A minibinder against a MaoC-like dehydratase domain

This site asks a binder to satisfy two kinds of chemistry at once: a strand edge whose backbone needs hydrogen-bond partners, and a neighbouring patch of aromatic rings and prolines bordered by acidic side chains. The target is a bacterial protein containing an N-terminal MaoC-like dehydratase domain. All structures and binding effects here are computed rather than measured, and may be mistaken.

Target sequence: MPLRAKVEGPVMVFEEMEVGAEMPELRVAFDEDMQGRFLAALKEENPWYSRESPWGGPITYHPLLDDAPMEATMHRFQYPFGFVHAMQETQFINPLPLGKPARITTKVADKYEKRGRGYIVIESLIVDEDGVEIMRTRNHAMIEDERVRKAAGLGLLHVPISSAAKPNKGGTGEDKP

Starting binder: KKIKTKKIKVKNEEEALKLAASVFLKRRAKKGNSEIYGVMSDDDDDDDGSLYATLYYDDDDDD

In silico complex, binder last:
Amino acid sequence: MPLRAKVEGPVMVFEEMEVGAEMPELRVAFDEDMQGRFLAALKEENPWYSRESPWGGPITYHPLLDDAPMEATMHRFQYPFGFVHAMQETQFINPLPLGKPARITTKVADKYEKRGRGYIVIESLIVDEDGVEIMRTRNHAMIEDERVRKAAGLGLLHVPISSAAKPNKGGTGEDKP
Amino acid sequence: KKIKTKKIKVKNEEEALKLAASVFLKRRAKKGNSEIYGVMSDDDDDDDGSLYATLYYDDDDDD
């Protein structure tokens, strides 16, 4: 299945990431069965996602699109072990009819250091086939911890690693065939 | 023209997104041109391990 297949790309290295770097464009269209599973799992009961809405038919559940930055990034890069999802910024712009095709463009929007940790900001913009902007979302990921890297390079691994480096996404360790 | 801000304690990111999407749709259905901007982050001042969502939206209800 090519849709979720990940490319064996390089591991992101904080110093090497460039603002403006682009991820491969994604094209999506959610159908009733795919969305219905997520609505049930998330206990979302708003009928506008499965029946008539003020915009006509059912609409796409916007939260499904919020993982776009990470999803697109995994088509070009691998996340380093121990990365942390630190912040999410999401702009809800327009509803998207369920089943209507949309395109996701994704880029490195910013990078910054904070207390010896390197963060990459990856921004996705979701636009439907008619050019209507649906959603813009930004993921802030800590992908470098200078103190851990320095200790590892010196062979000093007896110091406890900060709990802030714990993985918070269980799916990142699952390899897709 | 005025921007309203709501800071709401949430249990996790999924709850924050679900809340923000709900606010967005209700306002959009009512007004036709409303957008919502949301930020999920922790708050050091009230840090009991809680996660907060901050929603920013246009205050057209008073017009």

The binder lays its first helix across the patch through Leu17, Ala20, Ala21, Phe24, Leu25, Arg28 and Ala29. Its second strand pairs with the target's edge, with Ile36, Gly38 and Met40 bonding backbone to backbone with target Phe92, Thr90 and Gln88. Each step makes substitutions in the reference, the best binder so far, and is compared with it.

The first step, p.Leu17Phe, p.Ala20Val and p.Ala29Pro, ranks far worse. In the reference, these helix positions meet target Pro63 and Asp66, Phe92, and the Trp48, Pro54 and Trp55 cluster, respectively. The variant cannot be placed reliably. Crowding by larger side chains or a proline disturbing the helix could be responsible.

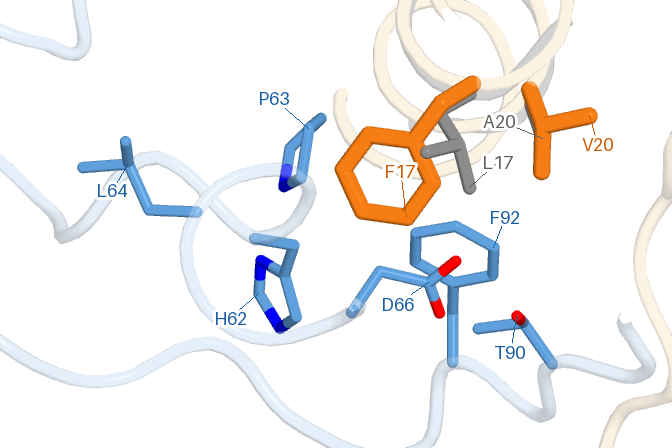
Binder p.Leu17Phe and p.Ala20Val are overlaid on the reference pose, with old side chains gray, new ones orange, and target residues including Pro63, Asp66 and Phe92 blue. The close-ups each come from a single predicted structure, whose polar contacts are dashed; the description keeps to bonds found in a majority of the models.

Combining p.Phe24His and p.Arg28Ile is predicted to be severely damaging. Binder Phe24 normally rests against target His62 and the stretch from Phe92 to Pro95, while binder Arg28 hydrogen-bonds to target Asn94 and the Ile93 backbone. No dependable pose emerges, but histidine is more polar than phenylalanine, and an isoleucine side chain cannot make those bonds.

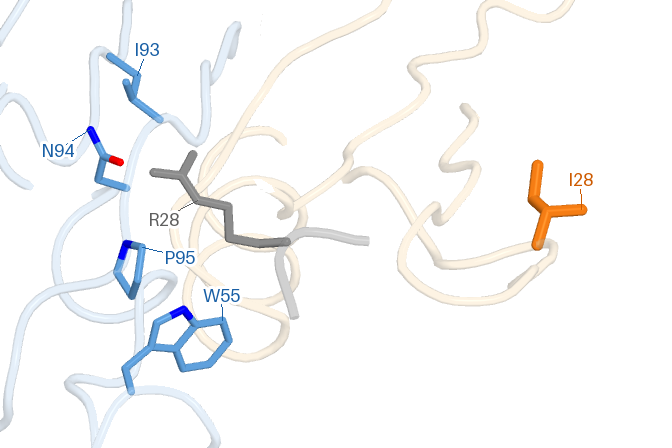
Binder p.Arg28Ile is overlaid on the reference pose beside target Trp55, Ile93, Asn94 and Pro95.

With p.Ala20Ser, p.Phe24Asn and p.Leu25Met, the design is expected to be a much weaker binder. The original Leu25 sits among target Trp48, Tyr49, Trp55 and Ile59. The new contacts are uncertain, though two polar side chains around target Phe92 plausibly spoil the helix's nonpolar face.

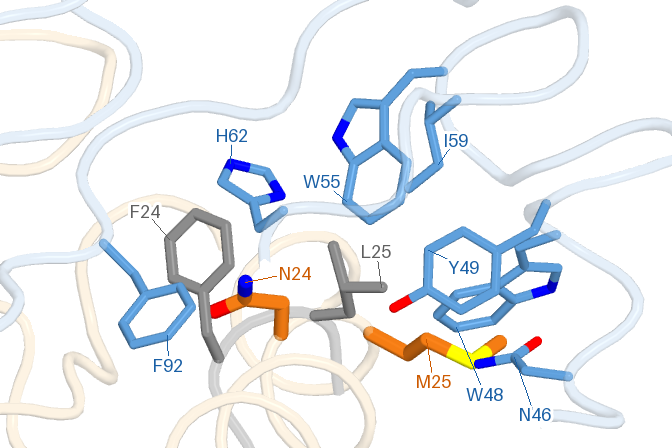
Binder p.Leu25Met and p.Phe24Asn are overlaid on the reference pose near target Trp48, Tyr49, Trp55 and Phe92.

Next, p.Lys18Trp, p.Phe24Tyr and p.Glu35Asp are computed to be strongly unfavorable. In the reference, Lys18 hydrogen-bonds to the backbone of target Leu42 and Lys43, and loop residue Glu35 to target Gln91. Removing the amine, shortening the acid and adding a ring hydroxyl could each matter, but the variant's placement is too doubtful to tell.

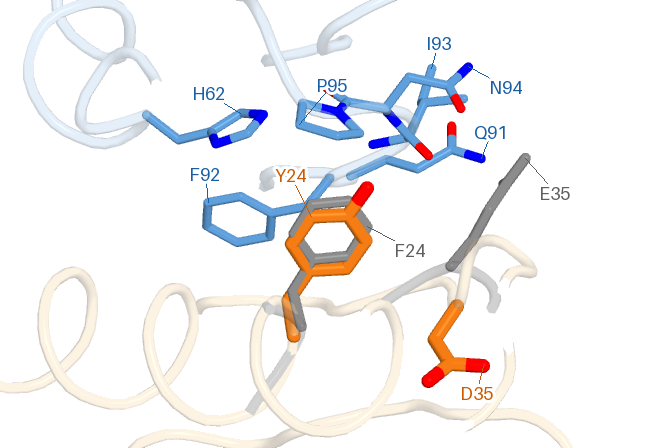
Binder p.Phe24Tyr and p.Glu35Asp appear with target His62, Gln91, Phe92 and Ile93.

The pair p.Leu17Tyr and p.Phe24Met ranks far worse. It brings a bulky ring to the position facing target Pro63 and Asp66, and removes one beside target Phe92. Without a trustworthy pose, a mismatch of shape is only an inference.

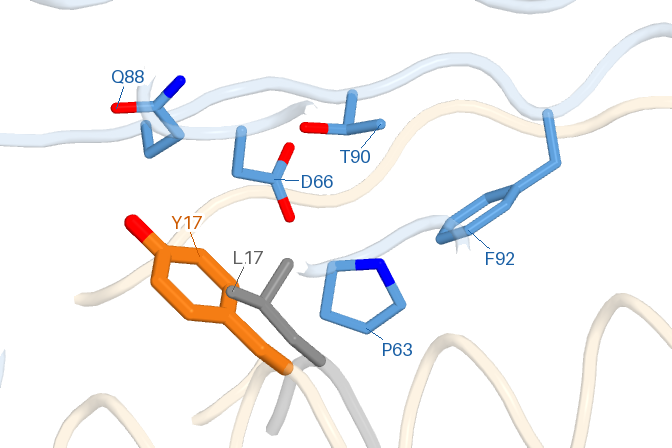
Binder p.Leu17Tyr appears with target Pro63, Asp66, Gln88, Thr90 and Phe92.

Together, p.Ala20Gly, p.Ala21Glu and p.Tyr37Asn are predicted to be very damaging. Binder Ala21 lies against target Pro63, where glutamate may be too long, and binder Tyr37 covers target Glu89 and Gln91, which asparagine would do less well. The variant finds no convincing position, and the starting design remains the reference.

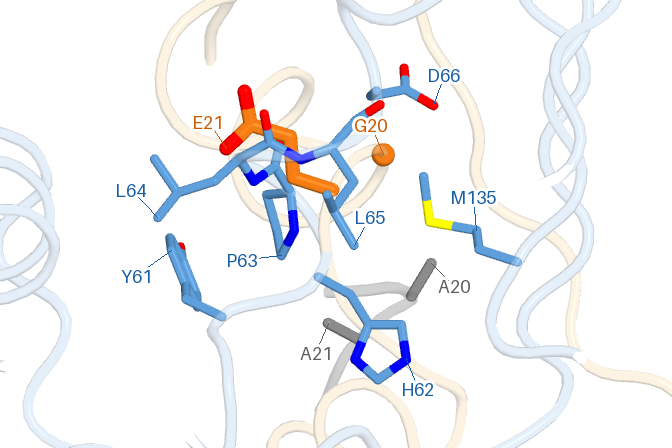
Binder p.Ala21Glu and p.Ala20Gly are overlaid on the reference pose near target His62, Pro63 and Asp66.

Combining p.Glu13Lys and p.Met40Trp ranks better. On the binder's helix, Glu13 hydrogen-bonds to target His85 but sits near the like charge of Asp66; lysine forms a salt bridge with that aspartate and still touches His85. On the strand, Trp40 keeps the backbone bond to target Gln88 and adds contact with Gln88, Thr90 and Phe92. Either the charge match or the extra packing could explain the gain. This becomes the reference.

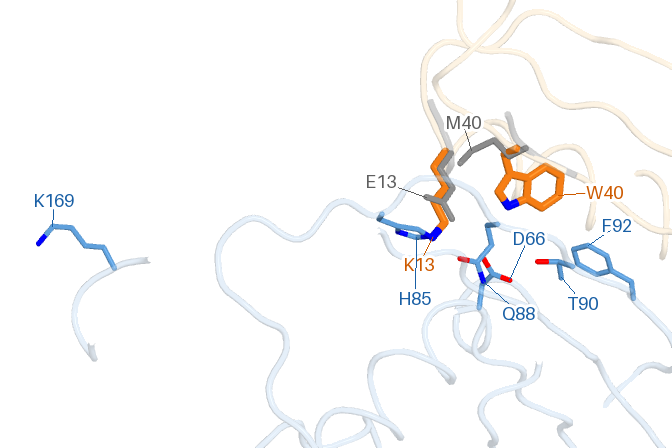
Binder p.Met40Trp and p.Glu13Lys appear with target Asp66, His85, Gln88, Thr90 and Phe92.

The set p.Phe24Leu, p.Arg28Lys and p.Gly38Ile is computed to be highly unfavorable. Binder Leu24 reaches only target Phe92, giving up His62, Ile93 and Asn94. Binder Lys28 and Ile38 preserve their predecessors' hydrogen bonds, although the lysine covers less surface, and the salt bridge to target Asp66 disappears. The missing ring is a reasonable suspect.

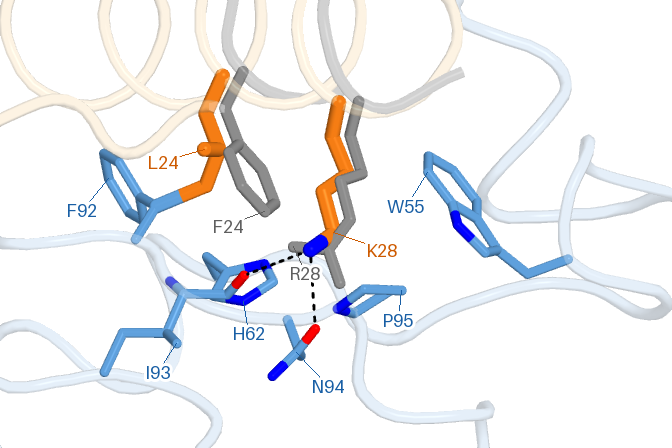
Binder p.Arg28Lys and p.Phe24Leu appear with target Trp55, His62, Phe92 and Asn94.

With p.Lys13Tyr and p.Trp40Asn, a much weaker binder is expected. Tyrosine replaces the salt bridge to target Asp66 with a hydrogen bond. Asparagine loses both the tryptophan's packing and the backbone bond to target Gln88, merely grazing Ala86. Binder Tyr37 also lets go of target Glu89, suggesting that the strand pairing loosens.

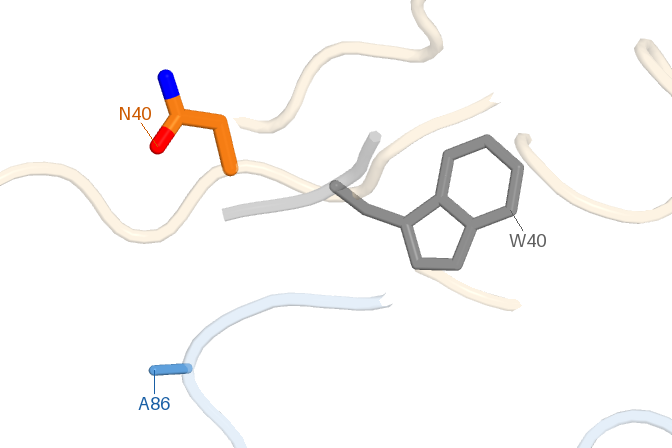
Binder p.Trp40Asn appears near target Ala86, with the old binder overlaid on the new pose.

Next, p.Leu25Trp, p.Trp40Val and p.Ser41Lys rank far worse. Binder Trp25 touches more of the target than leucine does and hydrogen-bonds to target Tyr49, but binder Phe24 loses target His62 and Asn94, as though the rings compete for space. On the binder's strand, Val40 lacks the backbone bond to target Gln88, and Lys41 gives up the serine's contact with target Met87.

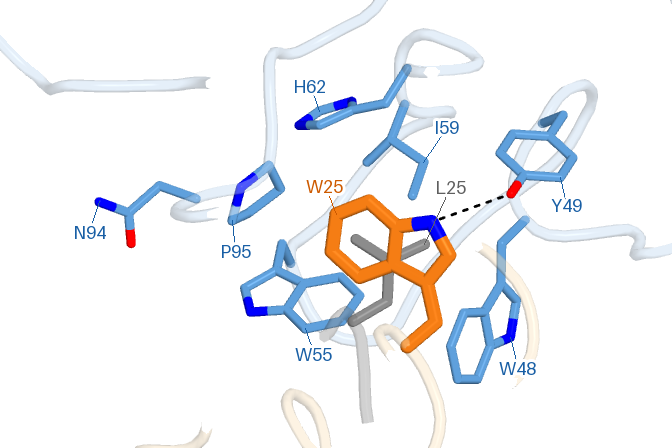
Binder p.Leu25Trp appears among target Trp48, Tyr49, Trp55, Ile59 and His62.

The substitutions p.Lys18Leu, p.Phe24Tyr and p.Ile36Tyr are predicted to be strongly damaging. Binder Leu18 trades hydrogen bonds for contact with target Leu42, Tyr61 and Pro63, while binder Tyr24 gains bonds to the backbone of target Ile93 and Asn94. These gains may be outweighed because binder Tyr36 no longer pairs with target Phe92 and the salt bridge to target Asp66 is lost.

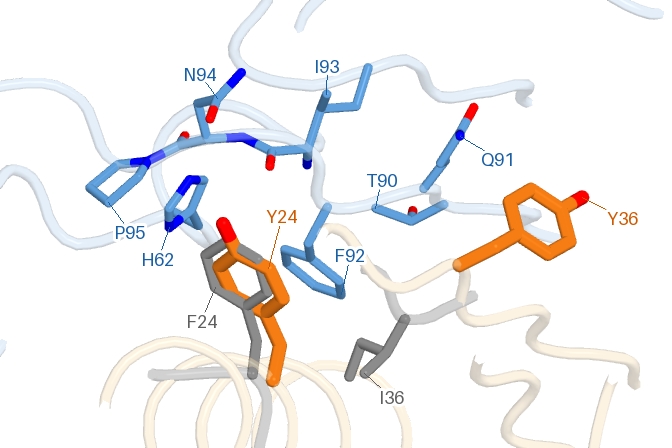
Binder p.Phe24Tyr and p.Ile36Tyr appear with target His62 and Thr90 through Pro95.

Together, p.Leu17Asn, p.Lys18Glu and p.Phe24His are computed to be very unfavorable. Each finds a hydrogen bond, to target Asp66, Tyr61 and the Phe92 backbone respectively. However, histidine loses the phenylalanine's contact with target His62 and Asn94, and binder Lys13 loses its salt bridge. Polar groups must shed water to bind, so their bonds may not repay the lost nonpolar surface.

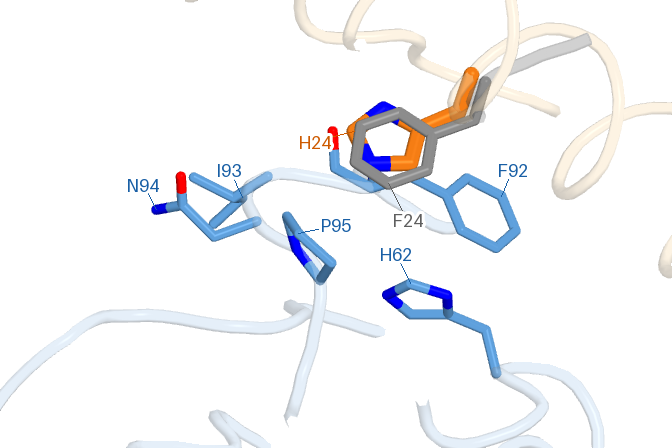
Binder p.Phe24His appears with target His62 and Phe92 through Pro95.

The set p.Lys18Arg, p.Ile36Val and p.Gly38Met is predicted to be highly advantageous. Binder Arg18 exchanges the lysine's bonds to the target backbone for a salt bridge with target Glu44. Binder Val36 and Met38 preserve the strand pairing, and methionine adds a side chain against target Gln88. Binder Lys13 now also bonds to that glutamine, and binder Leu17 reaches target Thr90. Replacing glycine may steady the strand, but no single substitution can be credited. All three enter the reference.

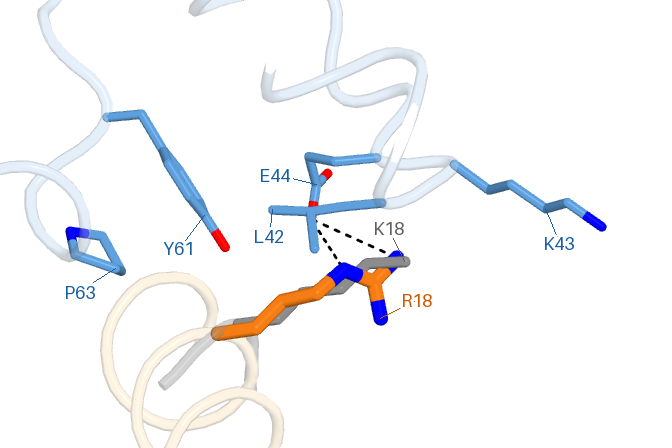
Binder p.Lys18Arg appears with target Leu42, Lys43, Glu44, Tyr61 and Pro63.

The pair p.Ala20Gly and p.Ser22Ala ranks about the same. Binder Gly20 only brushes target Phe92, and position 22 has no lasting target contact in either form. The methyl group at position 20 seems dispensable here, and the reference stays.

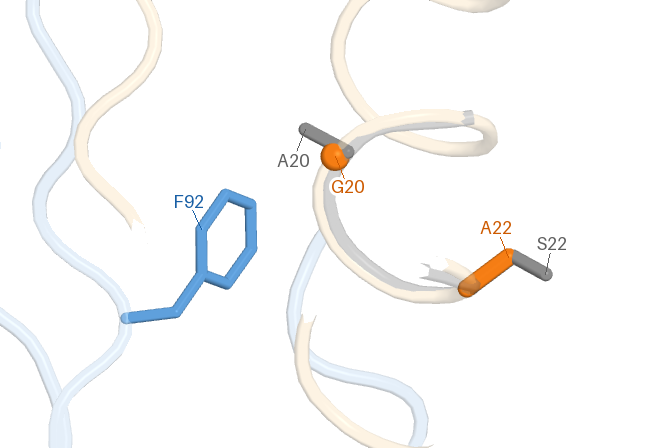
Binder p.Ala20Gly and p.Ser22Ala appear with target Phe92.

Combining p.Ala21Asp and p.Arg28Lys is predicted to be tolerated, with no clear gain. Aspartate keeps the alanine's contacts with target Pro63 and Phe92 and hydrogen-bonds to Tyr49 and His62, which may offset the cost of bringing a charge into the interface. Lysine reproduces the arginine's contacts. Neither is carried forward.

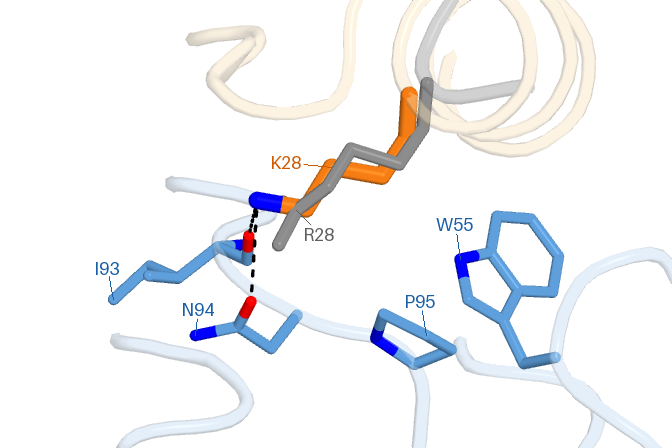
Binder p.Arg28Lys appears with target Trp55, Ile93, Asn94 and Pro95.

With p.Lys11Arg and p.Tyr37Phe, the ranking is essentially unchanged, and the reference stands. Binder loop position 11 makes no steady contact before or after. Binder Phe37 loses the hydrogen bond to target Glu89 but lies across Glu89, Thr90 and Gln91, suggesting that the hydroxyl contributes little.

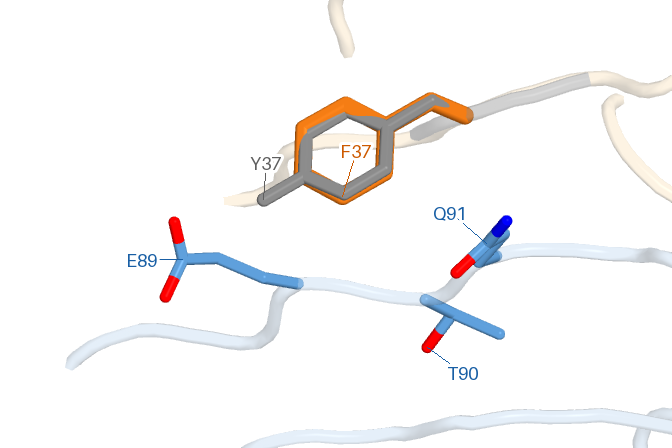
Binder p.Tyr37Phe appears with target Glu89, Thr90 and Gln91.

Next, p.Ser34Pro and p.Val39Ile are computed to be unfavorable and are not kept. Binder loop position 34 still only skims target Ile93, and binder Ile39 gains firmer contact with target Met87. The losses lie elsewhere: binder Arg28 drops its bond to the target Ile93 backbone, and binder Val36 its packing against target Phe92. Proline may reshape the loop between them.

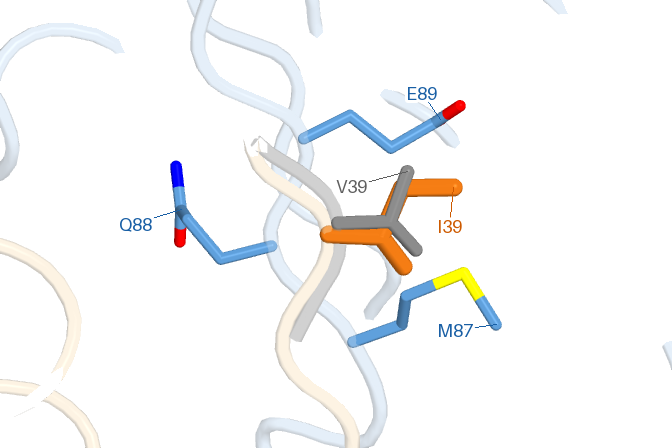
Binder p.Val39Ile appears with target Met87, Gln88 and Glu89.

The substitutions p.Arg28Tyr and p.Leu51Gln rank about level with the reference, which stays. Tyrosine still lies against target Trp55, Asn94 and Pro95 and bonds to Asn94, apparently enough without the bond to the Ile93 backbone. Binder loop position 51 never steadily engages the target.

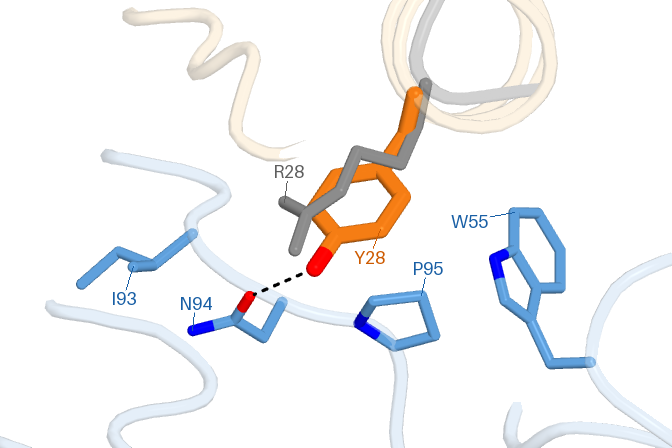
Binder p.Arg28Tyr appears with target Trp55, Ile93, Asn94 and Pro95.

Together, p.Ser41Asn and p.Asp44Glu are computed to be neutral and are not kept. Binder Asn41 makes fuller contact with target Met87, and binder Glu44, at a previously unengaged loop position, forms salt bridges with target Arg117 and Arg147. Binder Asp43 also gains bonds, while binder Met38 and Asp42 lose some packing. The contacts do not readily explain the lack of benefit.

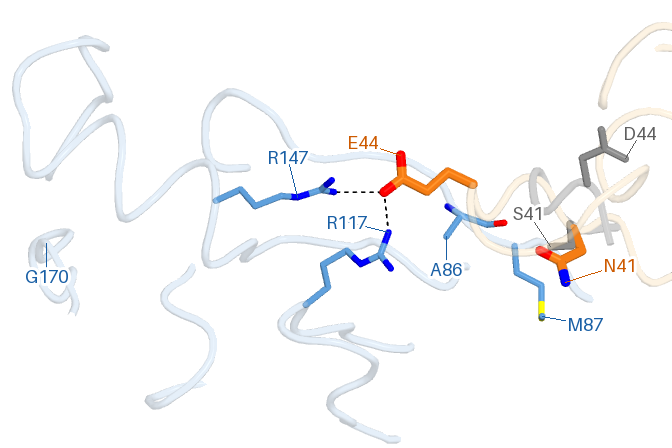
Binder p.Ser41Asn and p.Asp44Glu appear with target Ala86, Met87, Arg117 and Arg147.

The best design overall carries p.Glu13Lys, p.Lys18Arg, p.Ile36Val, p.Gly38Met and p.Met40Trp. It ranks far better than the start, and its interface is predicted with confidence.

Final binder: KKIKTKKIKVKNKEEALRLAASVFLKRRAKKGNSEVYMVWSDDDDDDDGSLYATLYYDDDDDD

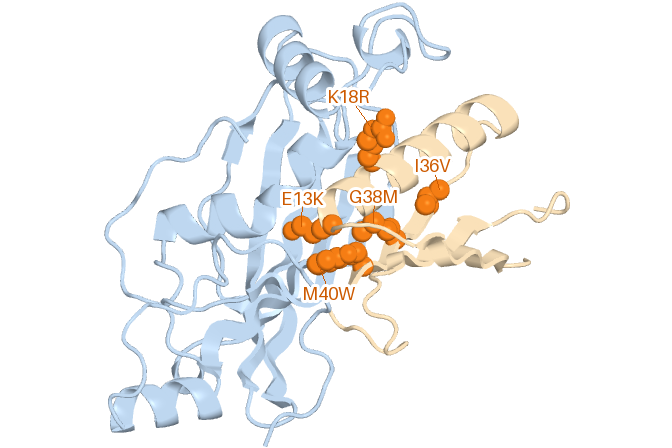
The final complex shows the target in pale blue and the binder in pale orange, with side chains that differ from the start as orange spheres.

The predictions favor a helix with a nonpolar face and positive charges near its beginning. Binder Leu17 belongs beside target Pro63, binder Leu25 among the aromatics around target Trp55, and binder Phe24 against target His62 and Phe92 through Pro95. Every variant replacing one of these three ranks far worse, although always with other substitutions present. Lysine at binder position 13 and arginine at 18 suit the acidic border; in the final model their partners are target Gln88 and Glu44. Position 28 accepts arginine, lysine or tyrosine, each able to lie against target Trp55 and bond to Asn94, while positions 20 and 21 accommodate short side chains.

Along the binder's strand, the predictions favor unbroken backbone pairing from Val36, Met38 and Trp40 to target Phe92, Thr90 and Gln88, with an aromatic ring at binder position 37. They argue against disturbing that pairing, introducing proline around the helix-to-strand connection, crowding Phe24, or trading the helix's large nonpolar side chains for extra hydrogen bonds.